Side-chain substitutions in a minibinder against a viral peptidase

The target was a peptidase from a viral metagenome, possibly a single domain of it.

Target sequence: MQIVTKQGVWIAVVNDWFLWFCKCLDEVWERWGNTPTITSAADGKHMEGSFHYINQAWDLRVWGLRDPAAMAKDLKEKLEEDGNEWRVLFGDEWHRDHMHVEVHPK

Starting binder sequence: QTKTEKVAKNPEYRSELVASILKQQIKDMPGKEDEFAETLEAYKSLMSDDDYEEVVAEFKKALQ

Predicted structure:
């Protein structure tokens, strides 16, 4: 297990979705030869109504990744094997310097 | 039944992950010692006895 949390990150709740997210993240990043770093969870300031505040979203470091866009696509495909909708956002106006992951349980 | 539930029921993976994260959070606990202690106790059941005791030992060492 190789998941790193950035200083200041606070994992306030370890729910089943977080455990699944971490398993998928570890597997995908290993295939790309990168170590995953969680840069935000319930900590920090997010938009009102953010899934971060209900422990259903996590941000990931993108600098130094082999191919962040391809990795985001691979992560979404792996995450959705659990039957839930997952959103993995990278490369748009709001997600240039990080990758945002959130779960929408069905 | 779900893949999410199967991962959550894997006690070795769960214990290793939770303990690793808690140890990293010890570095951020100055000024938050009571909050961290509550989190540590709340997640005790997610860890093996050995992993929990290792986190507790690191927490106590950081308090010195």

All structures were computed, and the effect of each substitution was inferred from how the predicted interface was rated rather than measured.

Changing the binder's valine 7 to alanine left predicted affinity about the same. In the first helix, valine had rested against target Leu19, Trp20 and Lys23, whereas alanine only grazed Lys23. Those contacts seemed dispensable, and the starting design remained the parent.

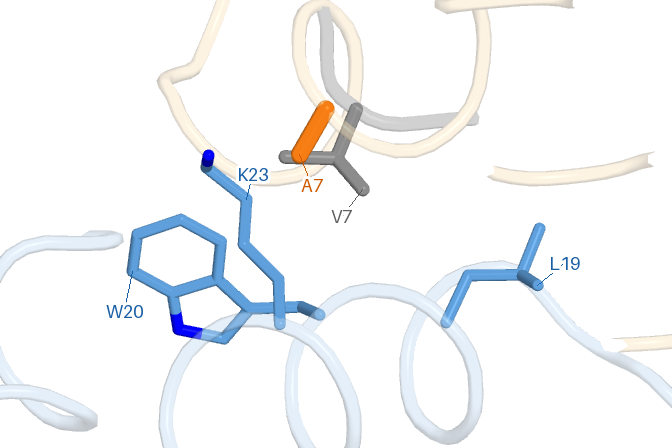
Valine 7 to alanine near target Leu19, Trp20 and Lys23, with the old side chain gray, the new one orange and target residues blue. Only one of the repeated predictions is pictured each time, with dashes for its possible hydrogen bonds; some don't hold up in repeat predictions, and the text doesn't count them.

A mutant combining glutamate 16 to aspartate with isoleucine 21 to glutamate ranked far worse than the parent. In the second helix, Glu16 had touched target Met1, and Ile21 had lain against target Ile11 and Phe18. The mutant could not be placed reliably. Burying a charge against hydrophobic residues was a plausible cause, although neither substitution was tested alone.

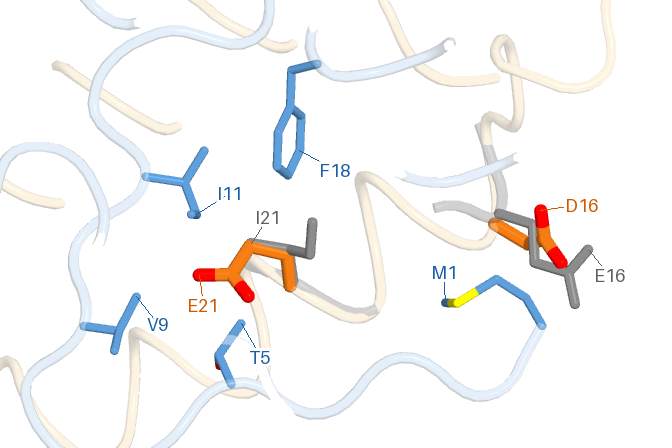
Isoleucine 21 to glutamate and glutamate 16 to aspartate, overlaid on the parent's pose, with target Met1, Ile11 and Phe18.

Glutamine 24 to threonine, together with threonine 39 to lysine, made little difference to the ranking. Gln24 had hydrogen-bonded to target Ile3 and Thr5, which the shorter threonine scarcely reached. Lys39, in the third helix, settled against target Trp10, perhaps compensating. Neither substitution was kept.

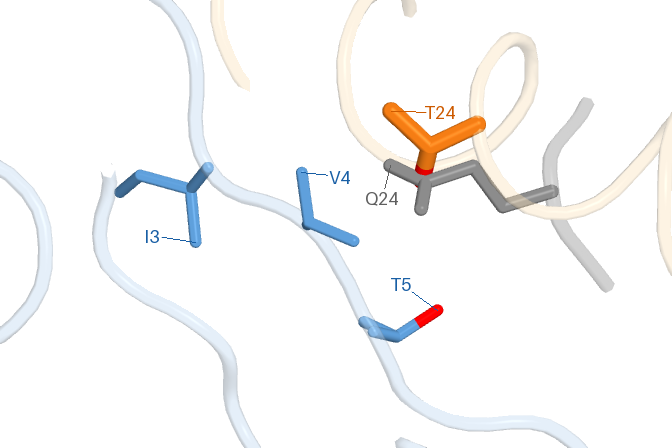
Glutamine 24 to threonine beside target Ile3, Val4 and Thr5.

With leucine 17 to valine, predicted affinity increased greatly. Both side chains touched target Met1 and Leu19, but valine met Phe18 in place of Cys22. The binder's Glu16 also gained a hydrogen bond to the backbone of target Met1, suggesting that the smaller side chain let the second helix seat better. This mutant became the parent.

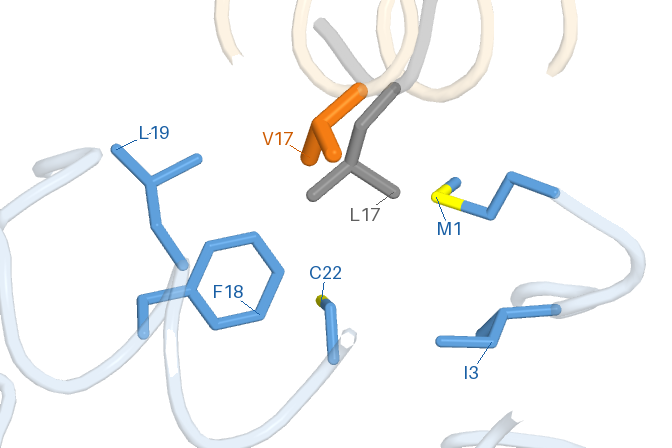
Leucine 17 to valine among target Met1, Phe18, Leu19 and Cys22.

The pair glutamine 25 to methionine and lysine 27 to arginine gave a better predicted binder. Met25 kept the contact with target Trp10 and added Ile11, as suited a flexible nonpolar side chain. Where Lys27 had leaned on target Gln7, arginine formed hydrogen bonds with Thr5, including its backbone. Either could have helped, and both were carried forward.

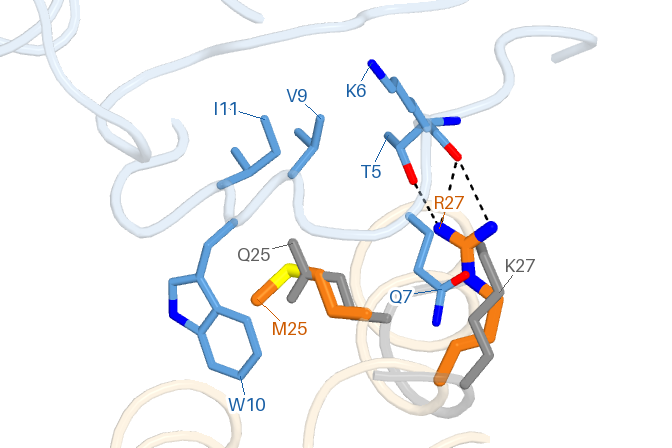
Glutamine 25 to methionine and lysine 27 to arginine, with target Thr5, Gln7, Trp10 and Ile11.

Predicted affinity was far lower for threonine 4 to tyrosine combined with methionine 25 to valine. Thr4 had fitted among target Asp16, Trp17, Trp20 and Asp82, hydrogen-bonding to Asp82. The bulky tyrosine touched only Trp20 and Asp82, without that bond, and the binder's Lys3 lost its salt bridge to target Glu81. Val25 fell short of target Trp10 and Ile11, so both sites offered reasons for the decline. The parent was retained.

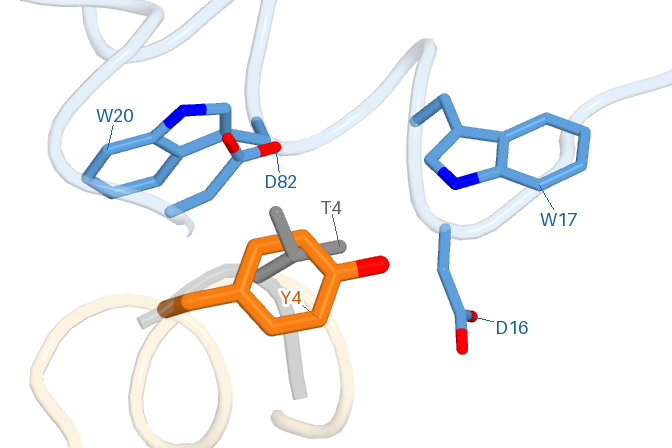
Threonine 4 to tyrosine with target Asp16, Trp17, Trp20 and Asp82.

The mutant with aspartate 28 to asparagine and methionine 29 to lysine ranked level with the parent. Position 28 switched its hydrogen bond from the backbone of target Gly8 to that of Thr5, while the binder's Arg27 lost its bonds to Thr5. Lys29 came to rest on target Trp10. Gains and losses apparently balanced, and the pair was set aside.

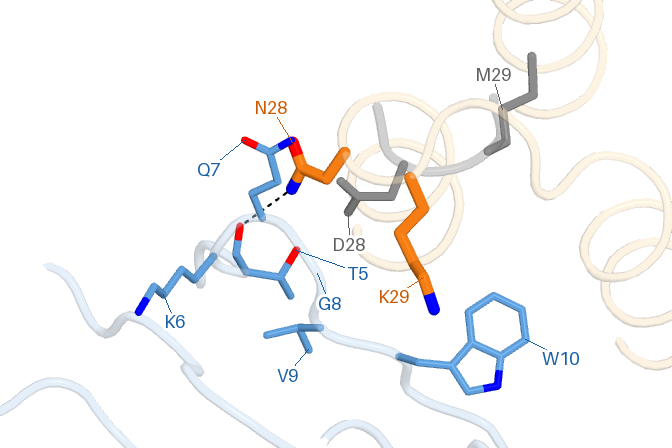
Aspartate 28 to asparagine and methionine 29 to lysine along target Thr5 to Trp10.

Tyrosine 13 to phenylalanine, made with serine 20 to methionine, increased predicted affinity. Phe13 gave up a hydrogen bond to the backbone of target Lys23 but added contacts with Met1 and Leu19. Met20 covered target Met1, Gln2 and Ile3, a stretch that serine had hardly touched. More nonpolar packing at the target's N-terminus was the likely benefit, and the double mutant became the parent.

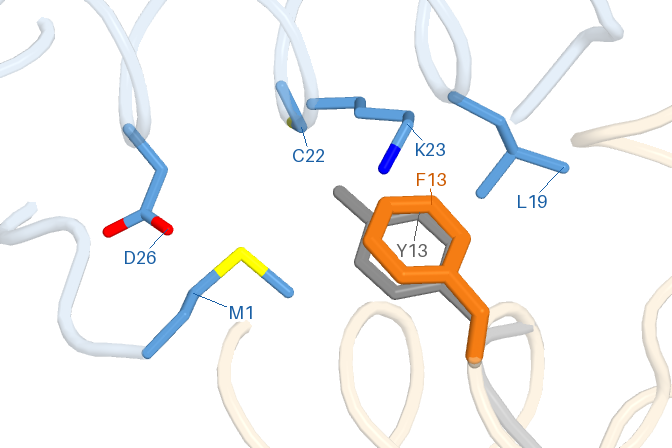
Tyrosine 13 to phenylalanine near target Met1, Leu19 and Lys23.

Predicted affinity was essentially unchanged by glutamate 35 to arginine. This third-helix position lost a hydrogen bond to target Trp10 but still lay against it, so neither the bond nor the sign of the charge seemed important. Glutamate was retained.

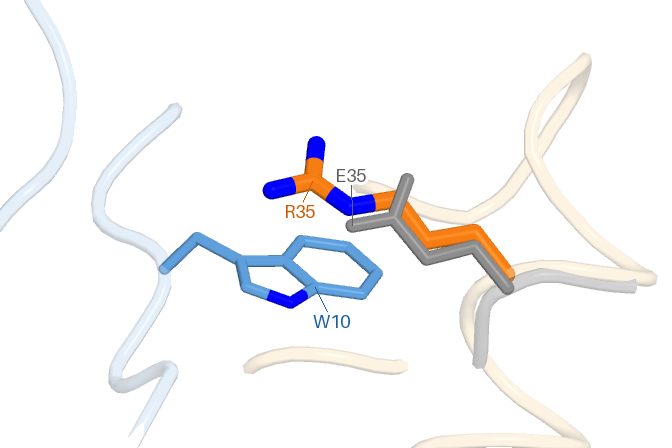
Glutamate 35 to arginine beside target Trp10.

Arginine 27 to leucine with lysine 32 to aspartate produced a poorer predicted binder. Arg27 had hydrogen-bonded to target Thr5 and the backbone of Lys6, and Lys32, in a loop, had lain against target Trp10. Neither shorter replacement held a lasting contact, and both were dropped.

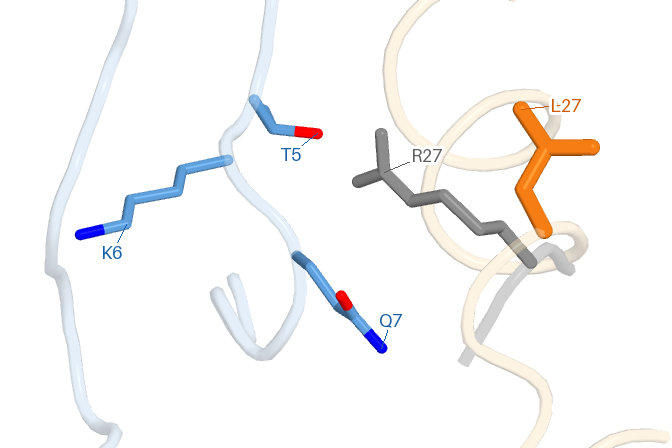
Arginine 27 to leucine near target Thr5, Lys6 and Gln7.

On its own, arginine 27 to threonine ranked worse. Like leucine, threonine made no stable contact with the target. The position appeared to need a long hydrogen-bond donor to reach target Thr5 and Lys6, and arginine stayed.

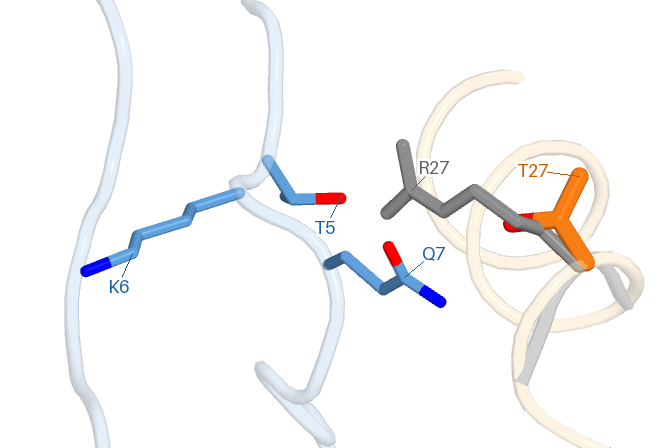
Arginine 27 to threonine near target Thr5, Lys6 and Gln7.

For arginine 14 to lysine plus methionine 25 to isoleucine, predicted affinity decreased sharply. Lys14 touched target Leu19 as arginine had, while Ile25 kept target Trp10 but lost Ile11. Like valine, the branched isoleucine may have lacked methionine's reach, though an effect of Lys14 could not be excluded. The parent stood.

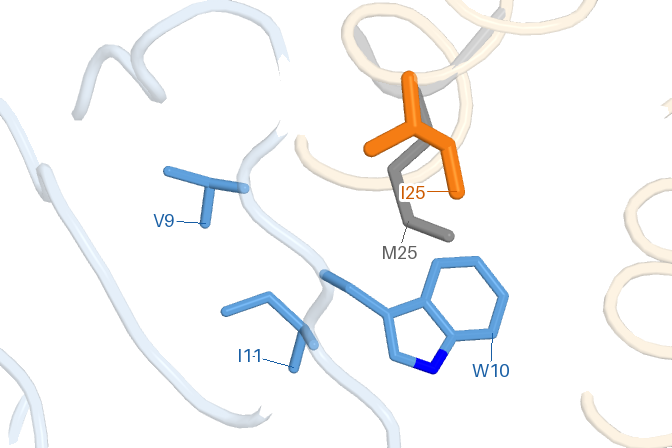
Methionine 25 to isoleucine with target Val9, Trp10 and Ile11.

Methionine 20 to histidine, paired with aspartate 28 to asparagine, ranked far worse. His20 lost target Gln2 and formed a hydrogen bond to the backbone of Ile3, while the binder's Gln24 lost its own bond there. Asn28 bonded to the backbone of target Gly8 and Val9. Because an earlier mutant had tolerated Asn28, histidine was the likelier cause, but neither was kept.

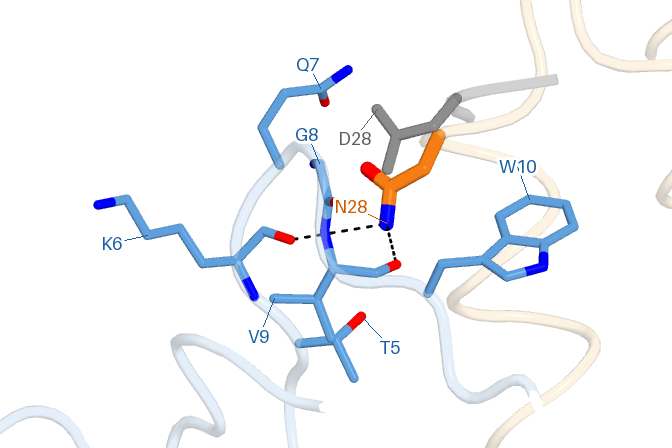
Aspartate 28 to asparagine with target Gln7, Gly8 and Val9.

A much poorer predicted binder resulted from alanine 8 to tyrosine with aspartate 28 to glutamine. Gln28 preserved aspartate's contacts with target Gln7 and Gly8. Tyr8 reached beyond target Asp16 to Leu19 and Trp20, but the binder's Lys3 lost its packing against target Trp20, Glu81 and Asp82. The large ring may have displaced the first helix. Both substitutions were discarded.

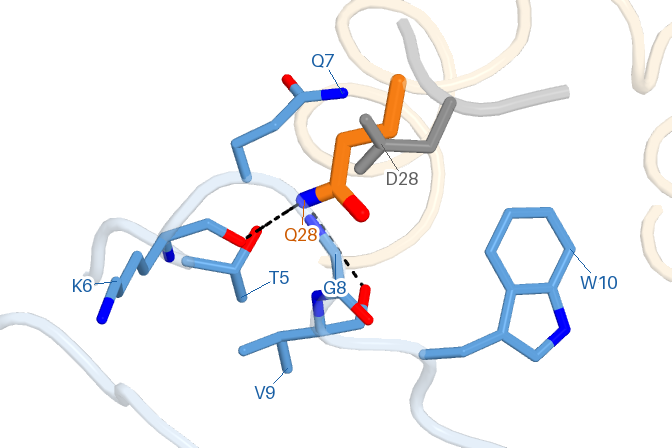
Aspartate 28 to glutamine with target Gln7 and Gly8.

Arginine 14 to leucine alone gave a far lower predicted affinity. Both side chains touched target Leu19, so the contacts did not explain the loss. The result did suggest that Lys14 could have contributed to the earlier decline, and arginine was retained.

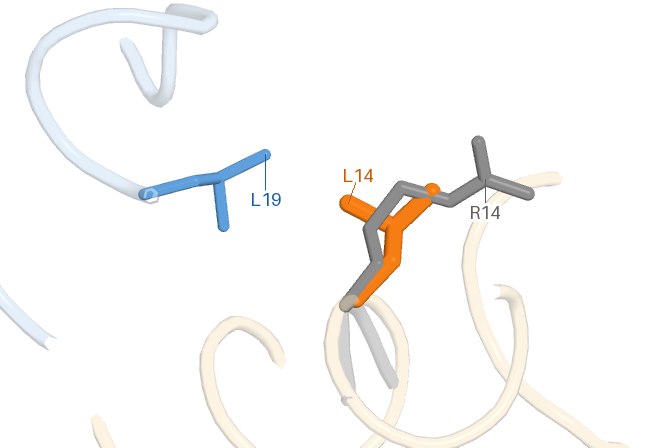
Arginine 14 to leucine beside target Leu19.

The mutant carrying lysine 32 to arginine and tyrosine 43 to phenylalanine ranked better. Arg32 lay against target Trp10, as lysine had. In the third helix, Phe43 gave up tyrosine's hydrogen bonds to the backbone of target Ala12, Val13 and Val14 but still packed against all three, and the binder's Leu46 regained contact with Val14. This nonpolar stretch may have suited a plain ring, though the credit could not be divided. Both substitutions entered the parent.

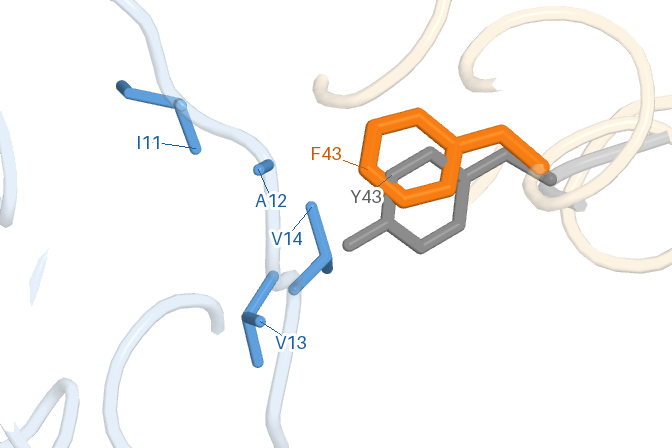
Tyrosine 43 to phenylalanine against target Ala12, Val13 and Val14.

Predicted affinity decreased with glutamine 24 to valine and aspartate 28 to tyrosine. Val24 touched target Val4 and Thr5 but could not reproduce glutamine's hydrogen bonds. Tyr28 traded the bond to the backbone of target Gly8 for one to that of Thr5. Since a Thr24 mutant had been tolerated, the lost glutamine bonds might not have been the whole cause. The parent was kept.

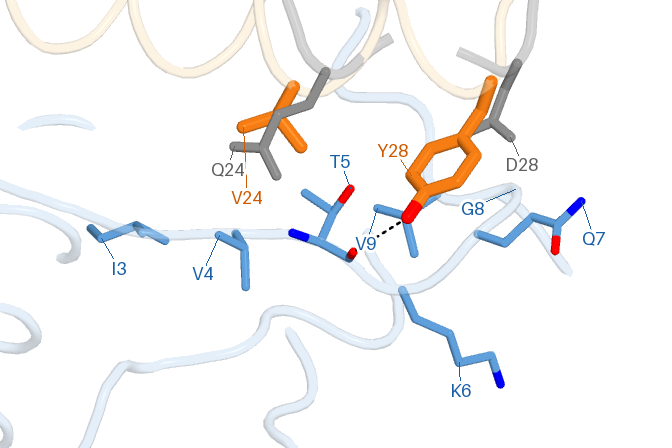
Aspartate 28 to tyrosine and glutamine 24 to valine along target Ile3 to Val9.

Threonine 4 to tyrosine, this time with valine 17 to isoleucine, made a far poorer predicted binder. Tyr4 again lacked the hydrogen bond to target Asp82, and the binder's Lys3 lost packing against target Glu81 and Asp82. Ile17 kept valine's partners, but the binder's Glu16 lost its bond to target Met1. Extra bulk at either site could have been responsible, and neither substitution was adopted.

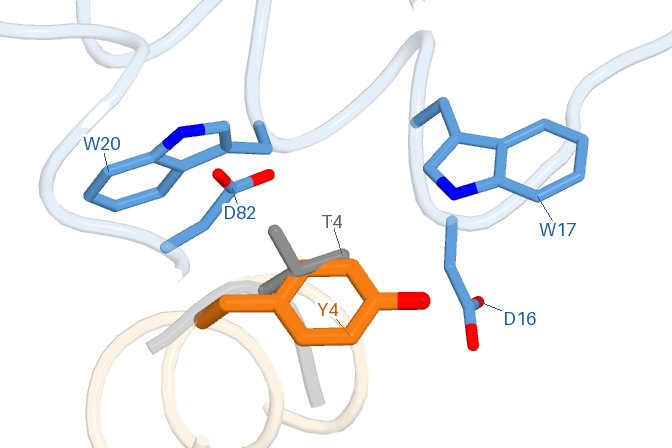
Threonine 4 to tyrosine among target Asp16, Trp17, Trp20 and Asp82.

The best design therefore carried Phe13, Val17, Met20, Met25, Arg27, Arg32 and Phe43. It ranked far better than the starting design, and its interface was predicted with confidence.

Final binder sequence: QTKTEKVAKNPEFRSEVVAMILKQMIRDMPGREDEFAETLEAFKSLMSDDDYEEVVAEFKKALQ

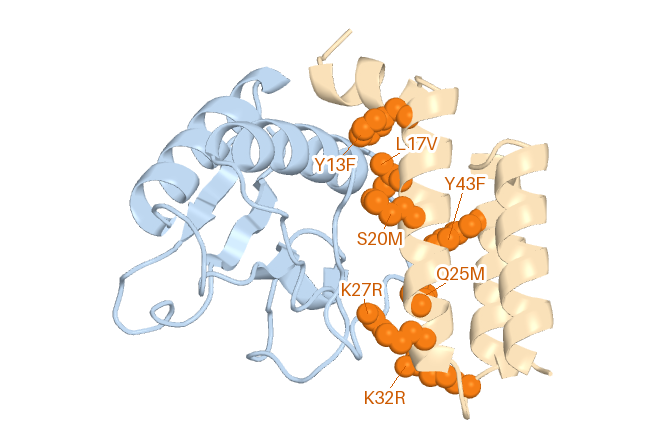
The final complex, with the target pale blue, the binder pale orange and side chains that differ from the start as orange spheres.

Overall, the predictions favored well-fitted nonpolar side chains along the target's N-terminal stretch and the helix that follows. Valine at binder position 17, against target Met1 and Leu19, was the clearest gain. Phe13 and Met20 around target Met1, Ile21 on Ile11 and Phe18, Met25 on Trp10 and Ile11, and Phe43 on Ala12 to Val14 completed this surface, although each was varied only alongside another substitution.

At the polar margins, the predictions favored binder Arg27 reaching the backbone of target Thr5 and Lys6, Arg14 beside target Leu19, and a small Thr4 bonded to target Asp82, with Lys3 paired to target Glu81. Binder positions 7 and 35 tolerated the replacements tried. Leucine at 14 and threonine at 27 were disfavored on their own. Paired substitutions also argued, less directly, for avoiding large rings at 4 and 8, histidine at 20, a negative charge at 21 and beta-branched side chains at 25.